Mutations in a nanobody designed against a DUF6883 domain-containing protein

The target is a bacterial DUF6883 domain-containing protein.

Target sequence: MKIPNANKAVIDSEKLHNYILSPVHPVGRFKAAFFKKLGYSTNNWKVLEQDLRNQILSQNVNEVKLTRYGRKFIIKGFLRGPPKKTVQIVTVWAIIKGENIPRFITAYPGE

Starting nanobody, numbered sequentially rather than by an antibody scheme: DVQLVESGGGLVQPGGSLRLSCAASESISRLLMRAWYRQGPGEQRELVAVIAYSGWTNYADSVKGRFTISRDNAKNMVYLLMSNLRPEDTAVYYCNRENDEPWGQGTQVTVSS

A model of the two together, with the target as the first chain:
Amino acid sequence: MKIPNANKAVIDSEKLHNYILSPVHPVGRFKAAFFKKLGYSTNNWKVLEQDLRNQILSQNVNEVKLTRYGRKFIIKGFLRGPPKKTVQIVTVWAIIKGENIPRFITAYPGE
Amino acid sequence: DVQLVESGGGLVQPGGSLRLSCAASESISRLLMRAWYRQGPGEQRELVAVIAYSGWTNYADSVKGRFTISRDNAKNMVYLLMSNLRPEDTAVYYCNRENDEPWGQGTQVTVSS
Repeated sequence: MKIPNANKAVIDSEKLHNYILSPVHPVGRFKAAFFKKLGYSTNNWKVLEQDLRNQILSQNVNEVKLTRYGRKFIIKGFLRGPPKKTVQIVTVWAIIKGENIPRFITAYPGE
Repeated sequence: DVQLVESGGGLVQPGGSLRLSCAASESISRLLMRAWYRQGPGEQRELVAVIAYSGWTNYADSVKGRFTISRDNAKNMVYLLMSNLRPEDTAVYYCNRENDEPWGQGTQVTVSS
């Protein structure tokens, strides 16, 4: 099963630039070094956005969890970064109750 | 609907060790990242350690080399082994799934001579 409305997914620029790729975000910085080894930084956050759209959202959902706010979708998939290095990552997406659009929440190493 | 319960805190002398435990009330996706946070008196809650399904870990610089996060996916348990404790490690410690759920009550760790 693939995530519903994958082609309409929202990947907030703040989630990429100011959180997951940020070396100074109090939580996101724990992951930023990992993504830097894949060739992603705050300087090219749009590349990560496109790679998530093109490579991760096309893969099968591993788990769907109901929450009080909607549905959480977990996709464990392969991501090939700019230096042609492929790794497995886990990404977390949410569809808020009453909506039908996936929103990017976070990502981290899958291997 | 998932309750996370921290335990294992206590009073310990500098240089001592403690192992914190995090129990979940029901099955949690093994693919979700698990984490320990702490909050000292008058401070903001800070992320201390994270562990991914794969066993990938990361730590705050202040605890690196002294703390070890681990997980037992079969038991839905996460642990934080704290060694060589210092007074600045005094805090309430919380486990969570990286900002996803309401916080539990936490477990108090006090490092005092």

Every structure and outcome described here is a model's prediction, and none is a laboratory measurement.

The first step introduces S29V and D100L into the starting design, and predicted affinity falls. Binder S29, in CDR1, loses its hydrogen bond to target E63, and D100, in CDR3, loses its salt bridge to target K72. Neither hydrophobic replacement finds a lasting partner. The lost polar contacts may explain the decline, and the starting design is kept.

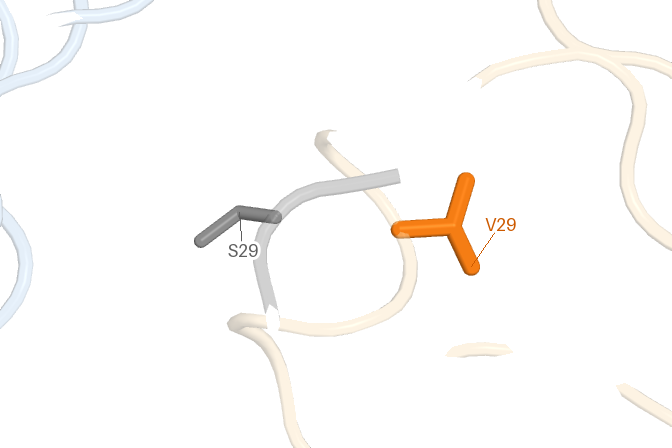
S29V, with the old binder laid onto the new pose and the old side chain gray and the new one orange; target residues, blue in the close-ups, are too distant to appear here. The close-ups each come from a single predicted structure, whose polar contacts are dashed; a bond that most other predictions lack is treated as absent in the text.

With Y53L and Y59N, predicted affinity falls steeply. These CDR2 tyrosines only graze the target, at K76 and F30 respectively, yet the model cannot place the variant reliably. Such slight contacts do not account for the result, and both mutations are dropped.

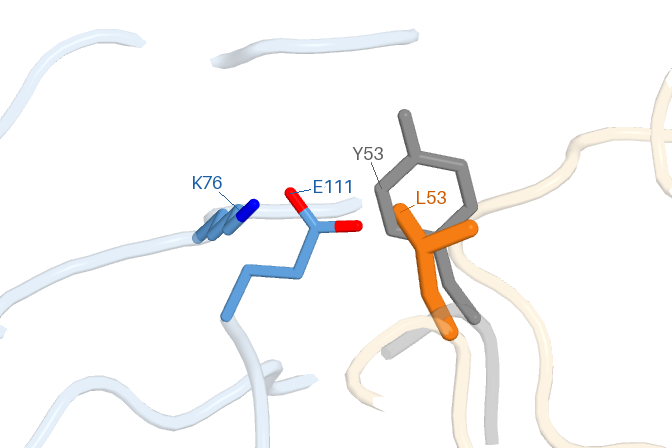
Y53L, shown with target K76 and E111.

The pair A52I and E98Q is predicted to be neutral. In CDR3, binder E98 forms a salt bridge with target K31, hydrogen-bonds to Y19 and rests against V27, whereas the uncharged glutamine makes only glancing contacts. The larger I52, in CDR2, reaches target P109 and E111. The pose also moves, bringing binder D1 to target T67 and R68 and taking binder N58 away from target F30. Gains may offset losses, and the starting design remains the best so far.

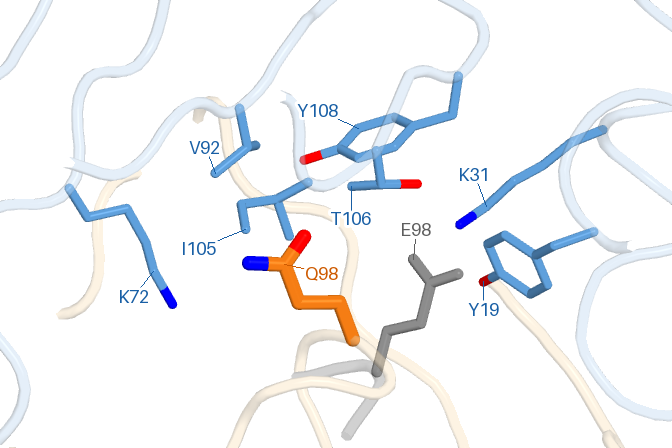
E98Q, shown with target Y19, K31, K72 and Y108.

W56Y is predicted to be strongly deleterious. The CDR2 tryptophan lies against target P109, and with tyrosine there the model finds no dependable binding mode. Proline stacks well on aromatic faces, and the smaller, more polar ring probably cannot replace the broad indole. The tryptophan stays.

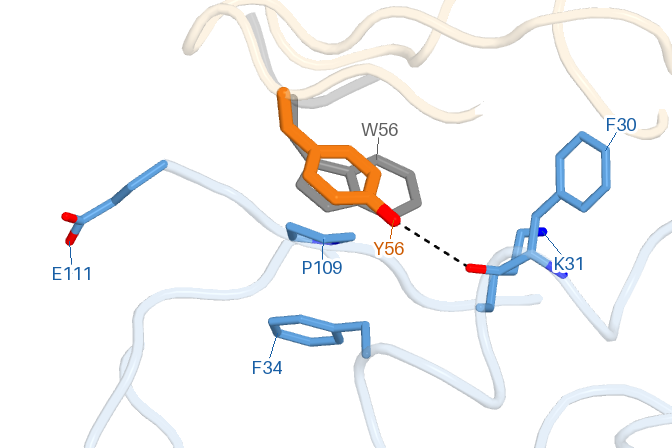
W56Y, shown with target F30, F34 and P109.

Next, N58R underperforms in silico and is discarded. Binder N58, in CDR2, touches target F30 and hydrogen-bonds to its backbone. Arginine keeps the touch but loses the bond and brings a positive charge near target K37, while binder V50 loses its own contact with F30. A short, neutral amide seems better suited to this spot.

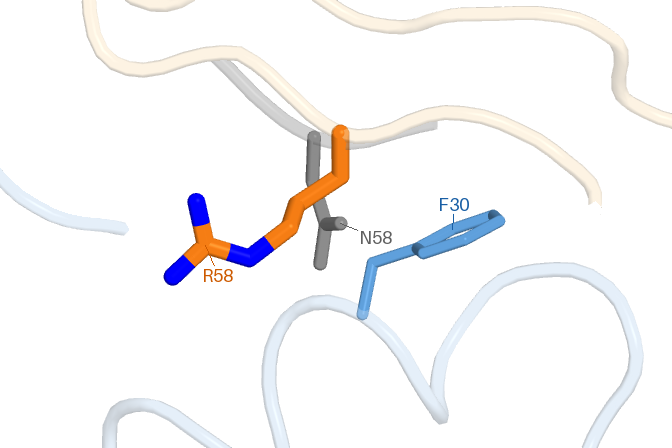
N58R, shown with target F30.

Predicted affinity falls with R30S and D100E. Binder R30, in CDR1, only brushes target E63, and serine has no persistent contact. At binder position 100, glutamate preserves the salt bridge to target K72. The contacts change too little to explain the decline, and neither mutation is retained.

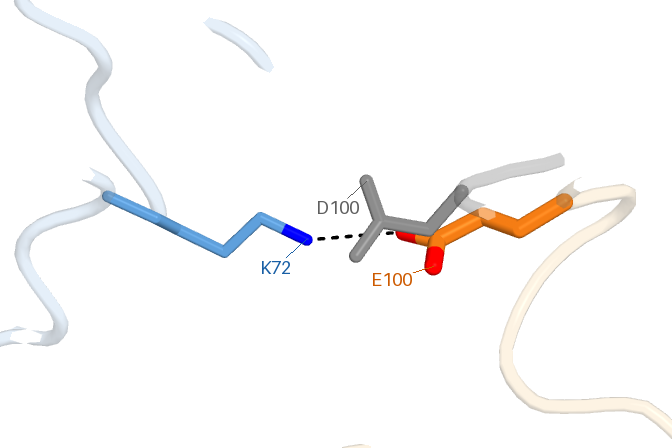
D100E, shown with target K72.

W56E underperforms in silico and is set aside. Binder W56 no longer covers target P109, and the placement of the nanobody becomes uncertain. With tyrosine and glutamate both disfavored, the position appears to need a large, mostly nonpolar surface.

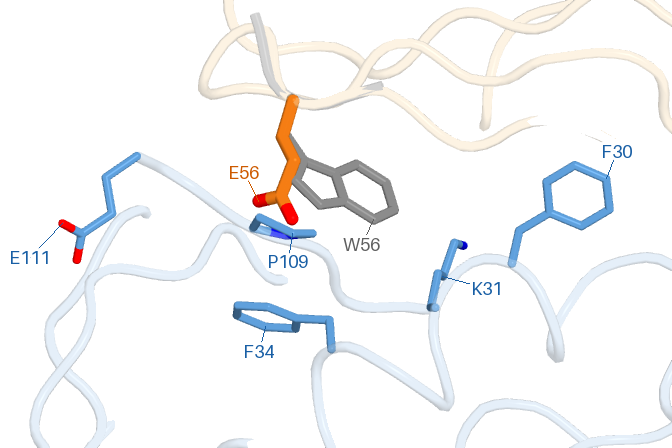
W56E, laid onto the earlier design's pose, with target F30, F34 and P109.

Together, S54W and R97Y cause a large fall in predicted affinity and are rejected. Binder S54, in CDR2, sits against target E111, while R97, in CDR3, lies near the like-charged target K65. Although tyrosine removes that charge, the variant has no reliable modelled pose. Tryptophan may crowd the target's C-terminus, but the two effects cannot be separated.

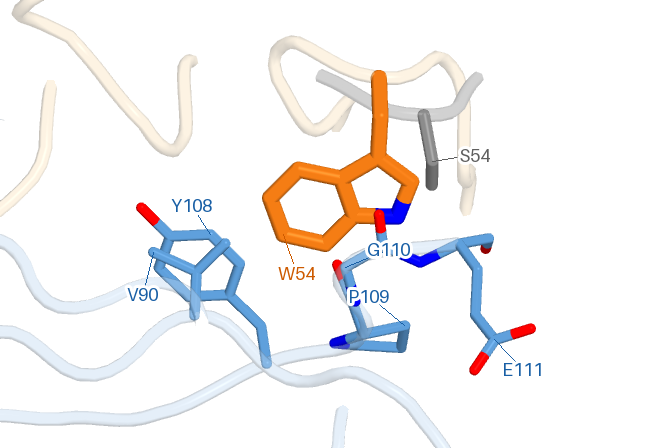
S54W, laid onto the earlier design's pose, with target Y108, P109, G110 and E111.

The combination of E98T and D100N is predicted to be highly deleterious. It removes the CDR3 acids that pair with target K31 and K72, and the model can no longer settle on a complex. Losing charge complementarity with these lysines is a plausible cause. The starting design is still the best so far.

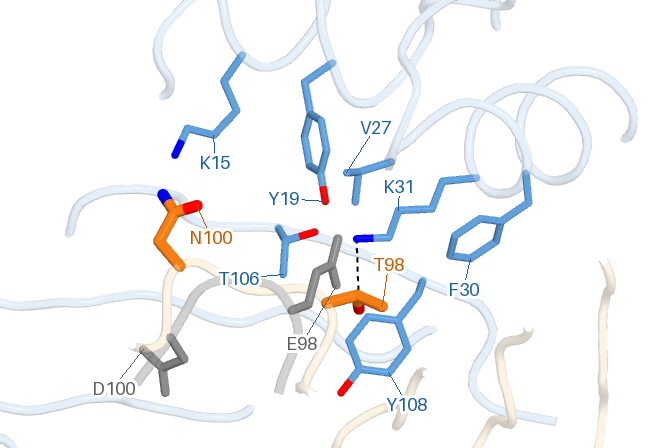
E98T and D100N, shown with target Y19, V27, K31 and Y108.

L32Y outperforms the starting design in silico and becomes the best design so far. The CDR1 leucine contacts target I74. Tyrosine keeps that contact, extends along target E63 and hydrogen-bonds to it, so its ring and hydroxyl appear to suit a strand surface that is partly nonpolar and partly acidic. Elsewhere, binder R30 gains a salt bridge to target E111 and binder A52 meets target P109. The gain comes despite lost hydrogen bonds from binder S29, M33 and E98 to target E63, Y108 and Y19, respectively.

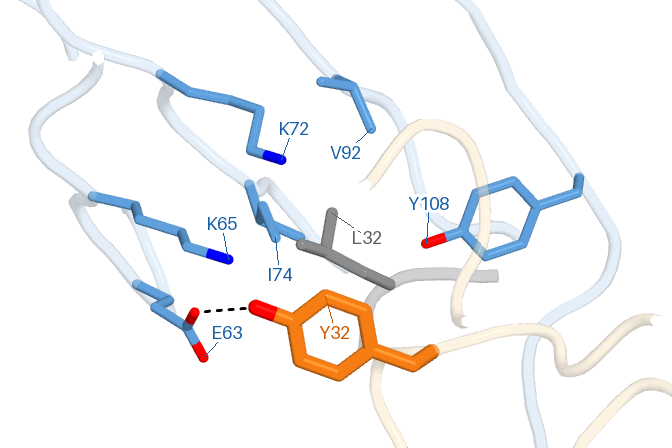
L32Y, shown with target E63, I74 and V92.

On this new background, E98S sharply lowers predicted affinity and is not kept. Binder E98 pairs with target K31 and lies against Y108, both of which the short serine scarcely reaches. Binder D100 also loses the salt bridge it now makes with target K65, although binder E101 gains one with target K72. Glutamate's reach and charge probably both help, though the earlier neutral result for E98Q with A52I suggests the charge is not always essential.

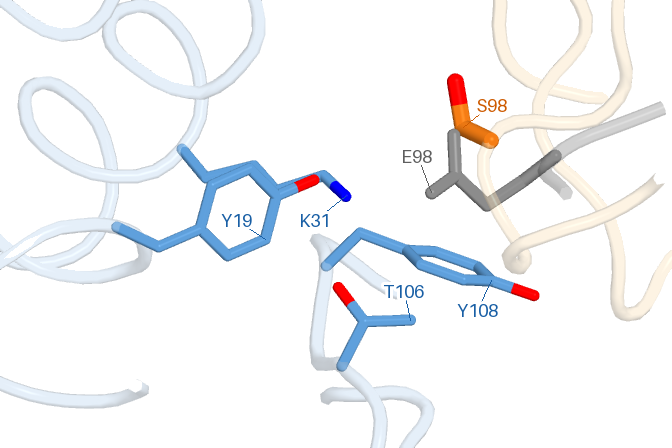
E98S, shown with target Y19, K31, T106 and Y108.

Y59E with D100L underperforms the best design so far in silico. Binder position 59 remains at the fringe of target F30, and framework residue A60 gains a contact with that ring. Leucine at binder position 100 trades a salt bridge with target K65 for simple packing against it. That trade may be the cost, though the new acid at 59 could contribute. Both mutations are dropped.

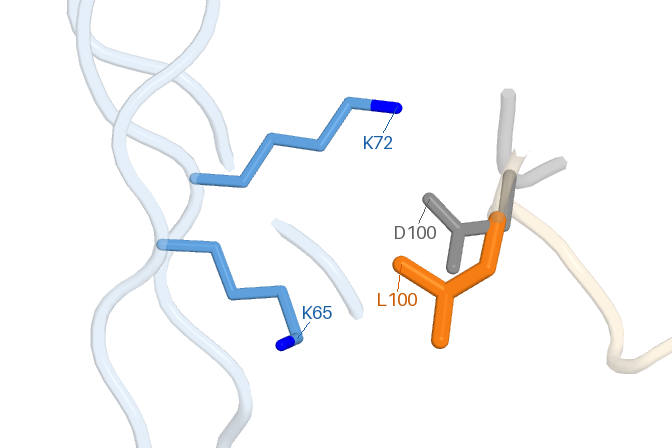
D100L, shown with target K65 and K72.

Predicted affinity rises with N99Q and P102D, both in CDR3. Binder N99 only skims the target, whereas glutamine, one methylene longer, hydrogen-bonds to target K72, makes a backbone hydrogen bond with K65 and rests against V92. Neither proline nor aspartate at binder position 102 contacts the target consistently, but binder E101 gains a salt bridge to target K72. Glutamine's reach is the more visible explanation, although an indirect effect of D102 on the loop is possible. Both mutations join L32Y in the best design so far.

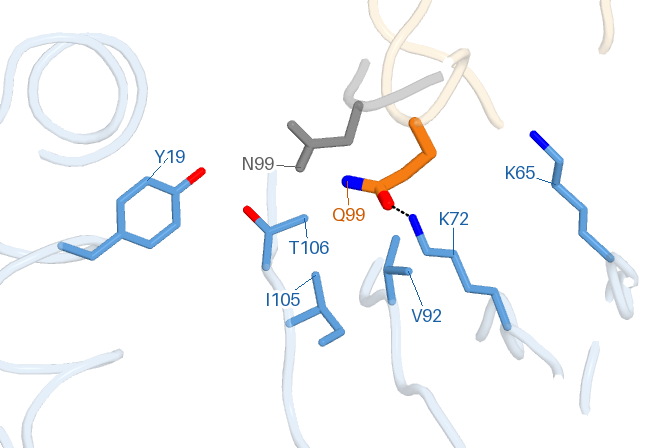
N99Q, shown with target K65, K72 and V92.

Y53R is predicted to be strongly deleterious. Binder Y53 now lies against target E111, and arginine keeps that contact while adding a salt bridge. However, binder Y32 loses its hydrogen bond and packing with target E63, and binder E98 moves from target Y108 to V27. Binder M33 regains its backbone hydrogen bond to target Y108. These shifts suggest that the tyrosine helps seat the wider interface in a way a new ion pair cannot, and Y53 is retained.

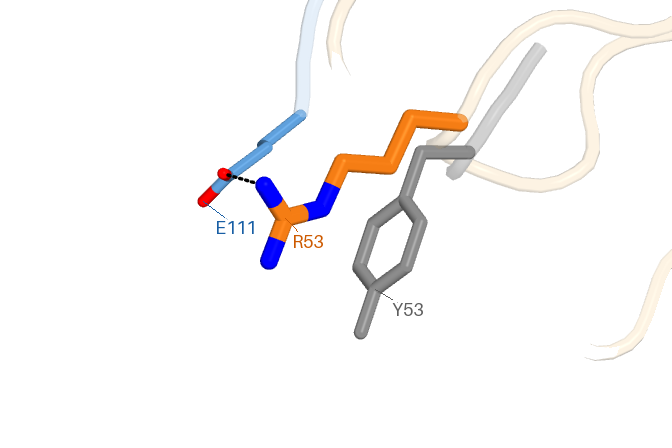
Y53R, shown with target E111.

With Y32R and N58A, predicted affinity drops markedly. Arginine at binder position 32 contacts target I74 and V92, but gives up the hydrogen bond to E63 and sits near the positive K72. Alanine at binder position 58 still touches target F30 but cannot hydrogen-bond to its backbone. Binder M33 and A52 also lose contact with target K31 and P109, respectively. Either mutation could be responsible, and neither is carried forward.

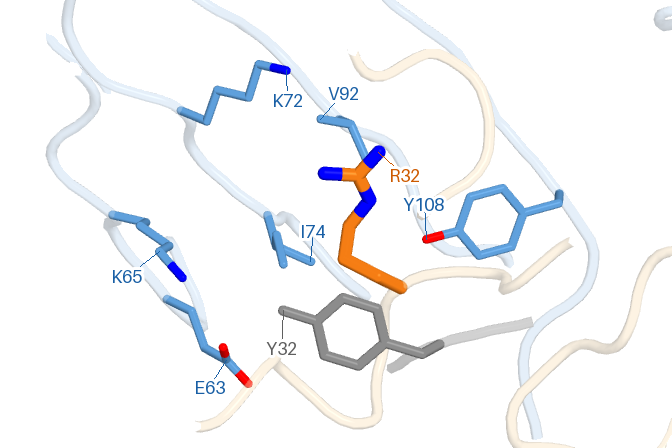
Y32R, shown with target E63, K72, I74 and V92.

The variant carrying E98R and D100G underperforms by a wide margin in silico and is discarded. Binder E98 pairs with target K31 and contacts Y108, while D100 by now only grazes target K65. After the mutations, the model offers no trustworthy placement. Arginine would be expected to repel target K31, and glycine may loosen CDR3.

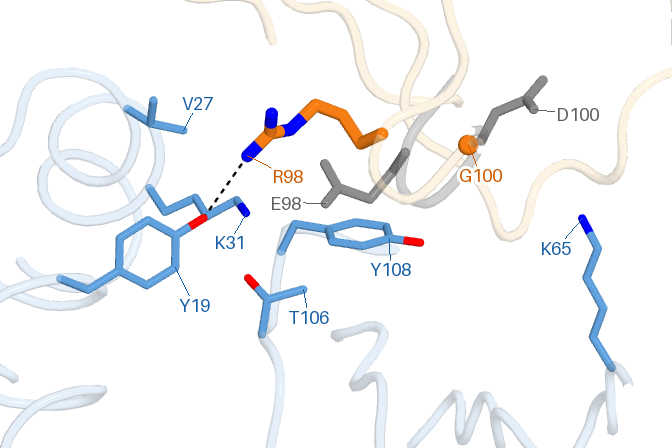
E98R and D100G, shown with target K31, K65 and Y108.

S54G and Y59L are together predicted to be beneficial, and both are kept. Binder S54 lies against target E111, whereas glycine only brushes G110 and E111. Leucine at binder position 59 is as peripheral to target F30 as tyrosine was. These contacts do not explain the gain. Glycine may let CDR2 bend more easily, but neither mutation is tested alone.

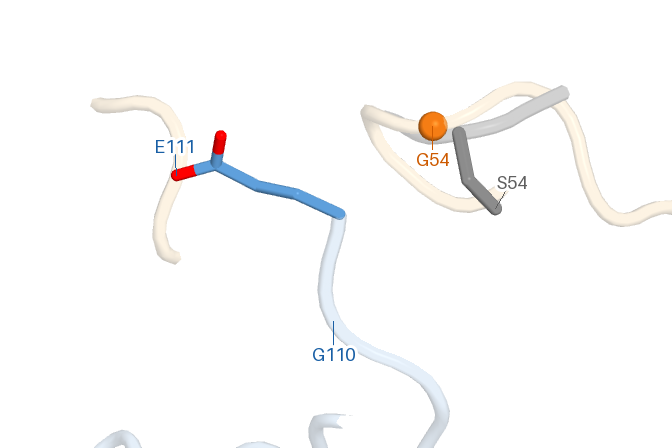
S54G, shown with target G110 and E111.

The best design overall carries L32Y, S54G, Y59L, N99Q and P102D. Its interface is modelled with confidence, and its predicted affinity is far above that of the starting design.

Final sequence: DVQLVESGGGLVQPGGSLRLSCAASESISRLYMRAWYRQGPGEQRELVAVIAYGGWTNLADSVKGRFTISRDNAKNMVYLLMSNLRPEDTAVYYCNREQDEDWGQGTQVTVSS

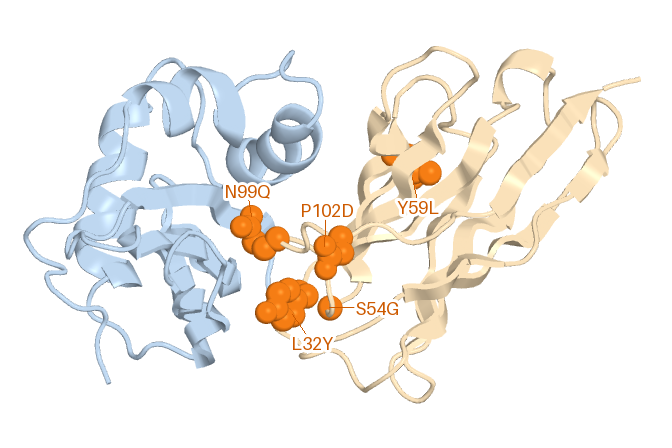
The final complex, with the target pale blue, the binder pale orange and the side chains that differ from the start as orange spheres.

Against this target, the predictions favor nonpolar coverage combined with well-placed polar groups. On the target strands, binder L31 spans N62, E63, I74 and K76 and makes a backbone hydrogen bond with Y108, while M33 lies against target K31 and Y108. Tyrosine is favored at binder position 32, where it covers target I74 and bonds to E63. Around target F30, binder L47, V50 and A60 supply nonpolar contacts, and the short amide of N58 bonds to the backbone. Binder position 56 favors tryptophan, which covers target F34 and P109. Target E111 is met by binder R30 and Y53, beside a small residue at 54.

In CDR3, the predictions favor acids and amides that reach the target's lysines: binder E98 for K31, and Q99 and E101 for K72. They disfavor shortening binder E98, replacing W56, or putting arginine at 53 or 58. Arginine at 32 or 98, tryptophan at 54 and replacements of D100 also accompany lower predicted affinity, though only in paired mutations. An added salt bridge does not ensure a predicted gain when contacts elsewhere are lost.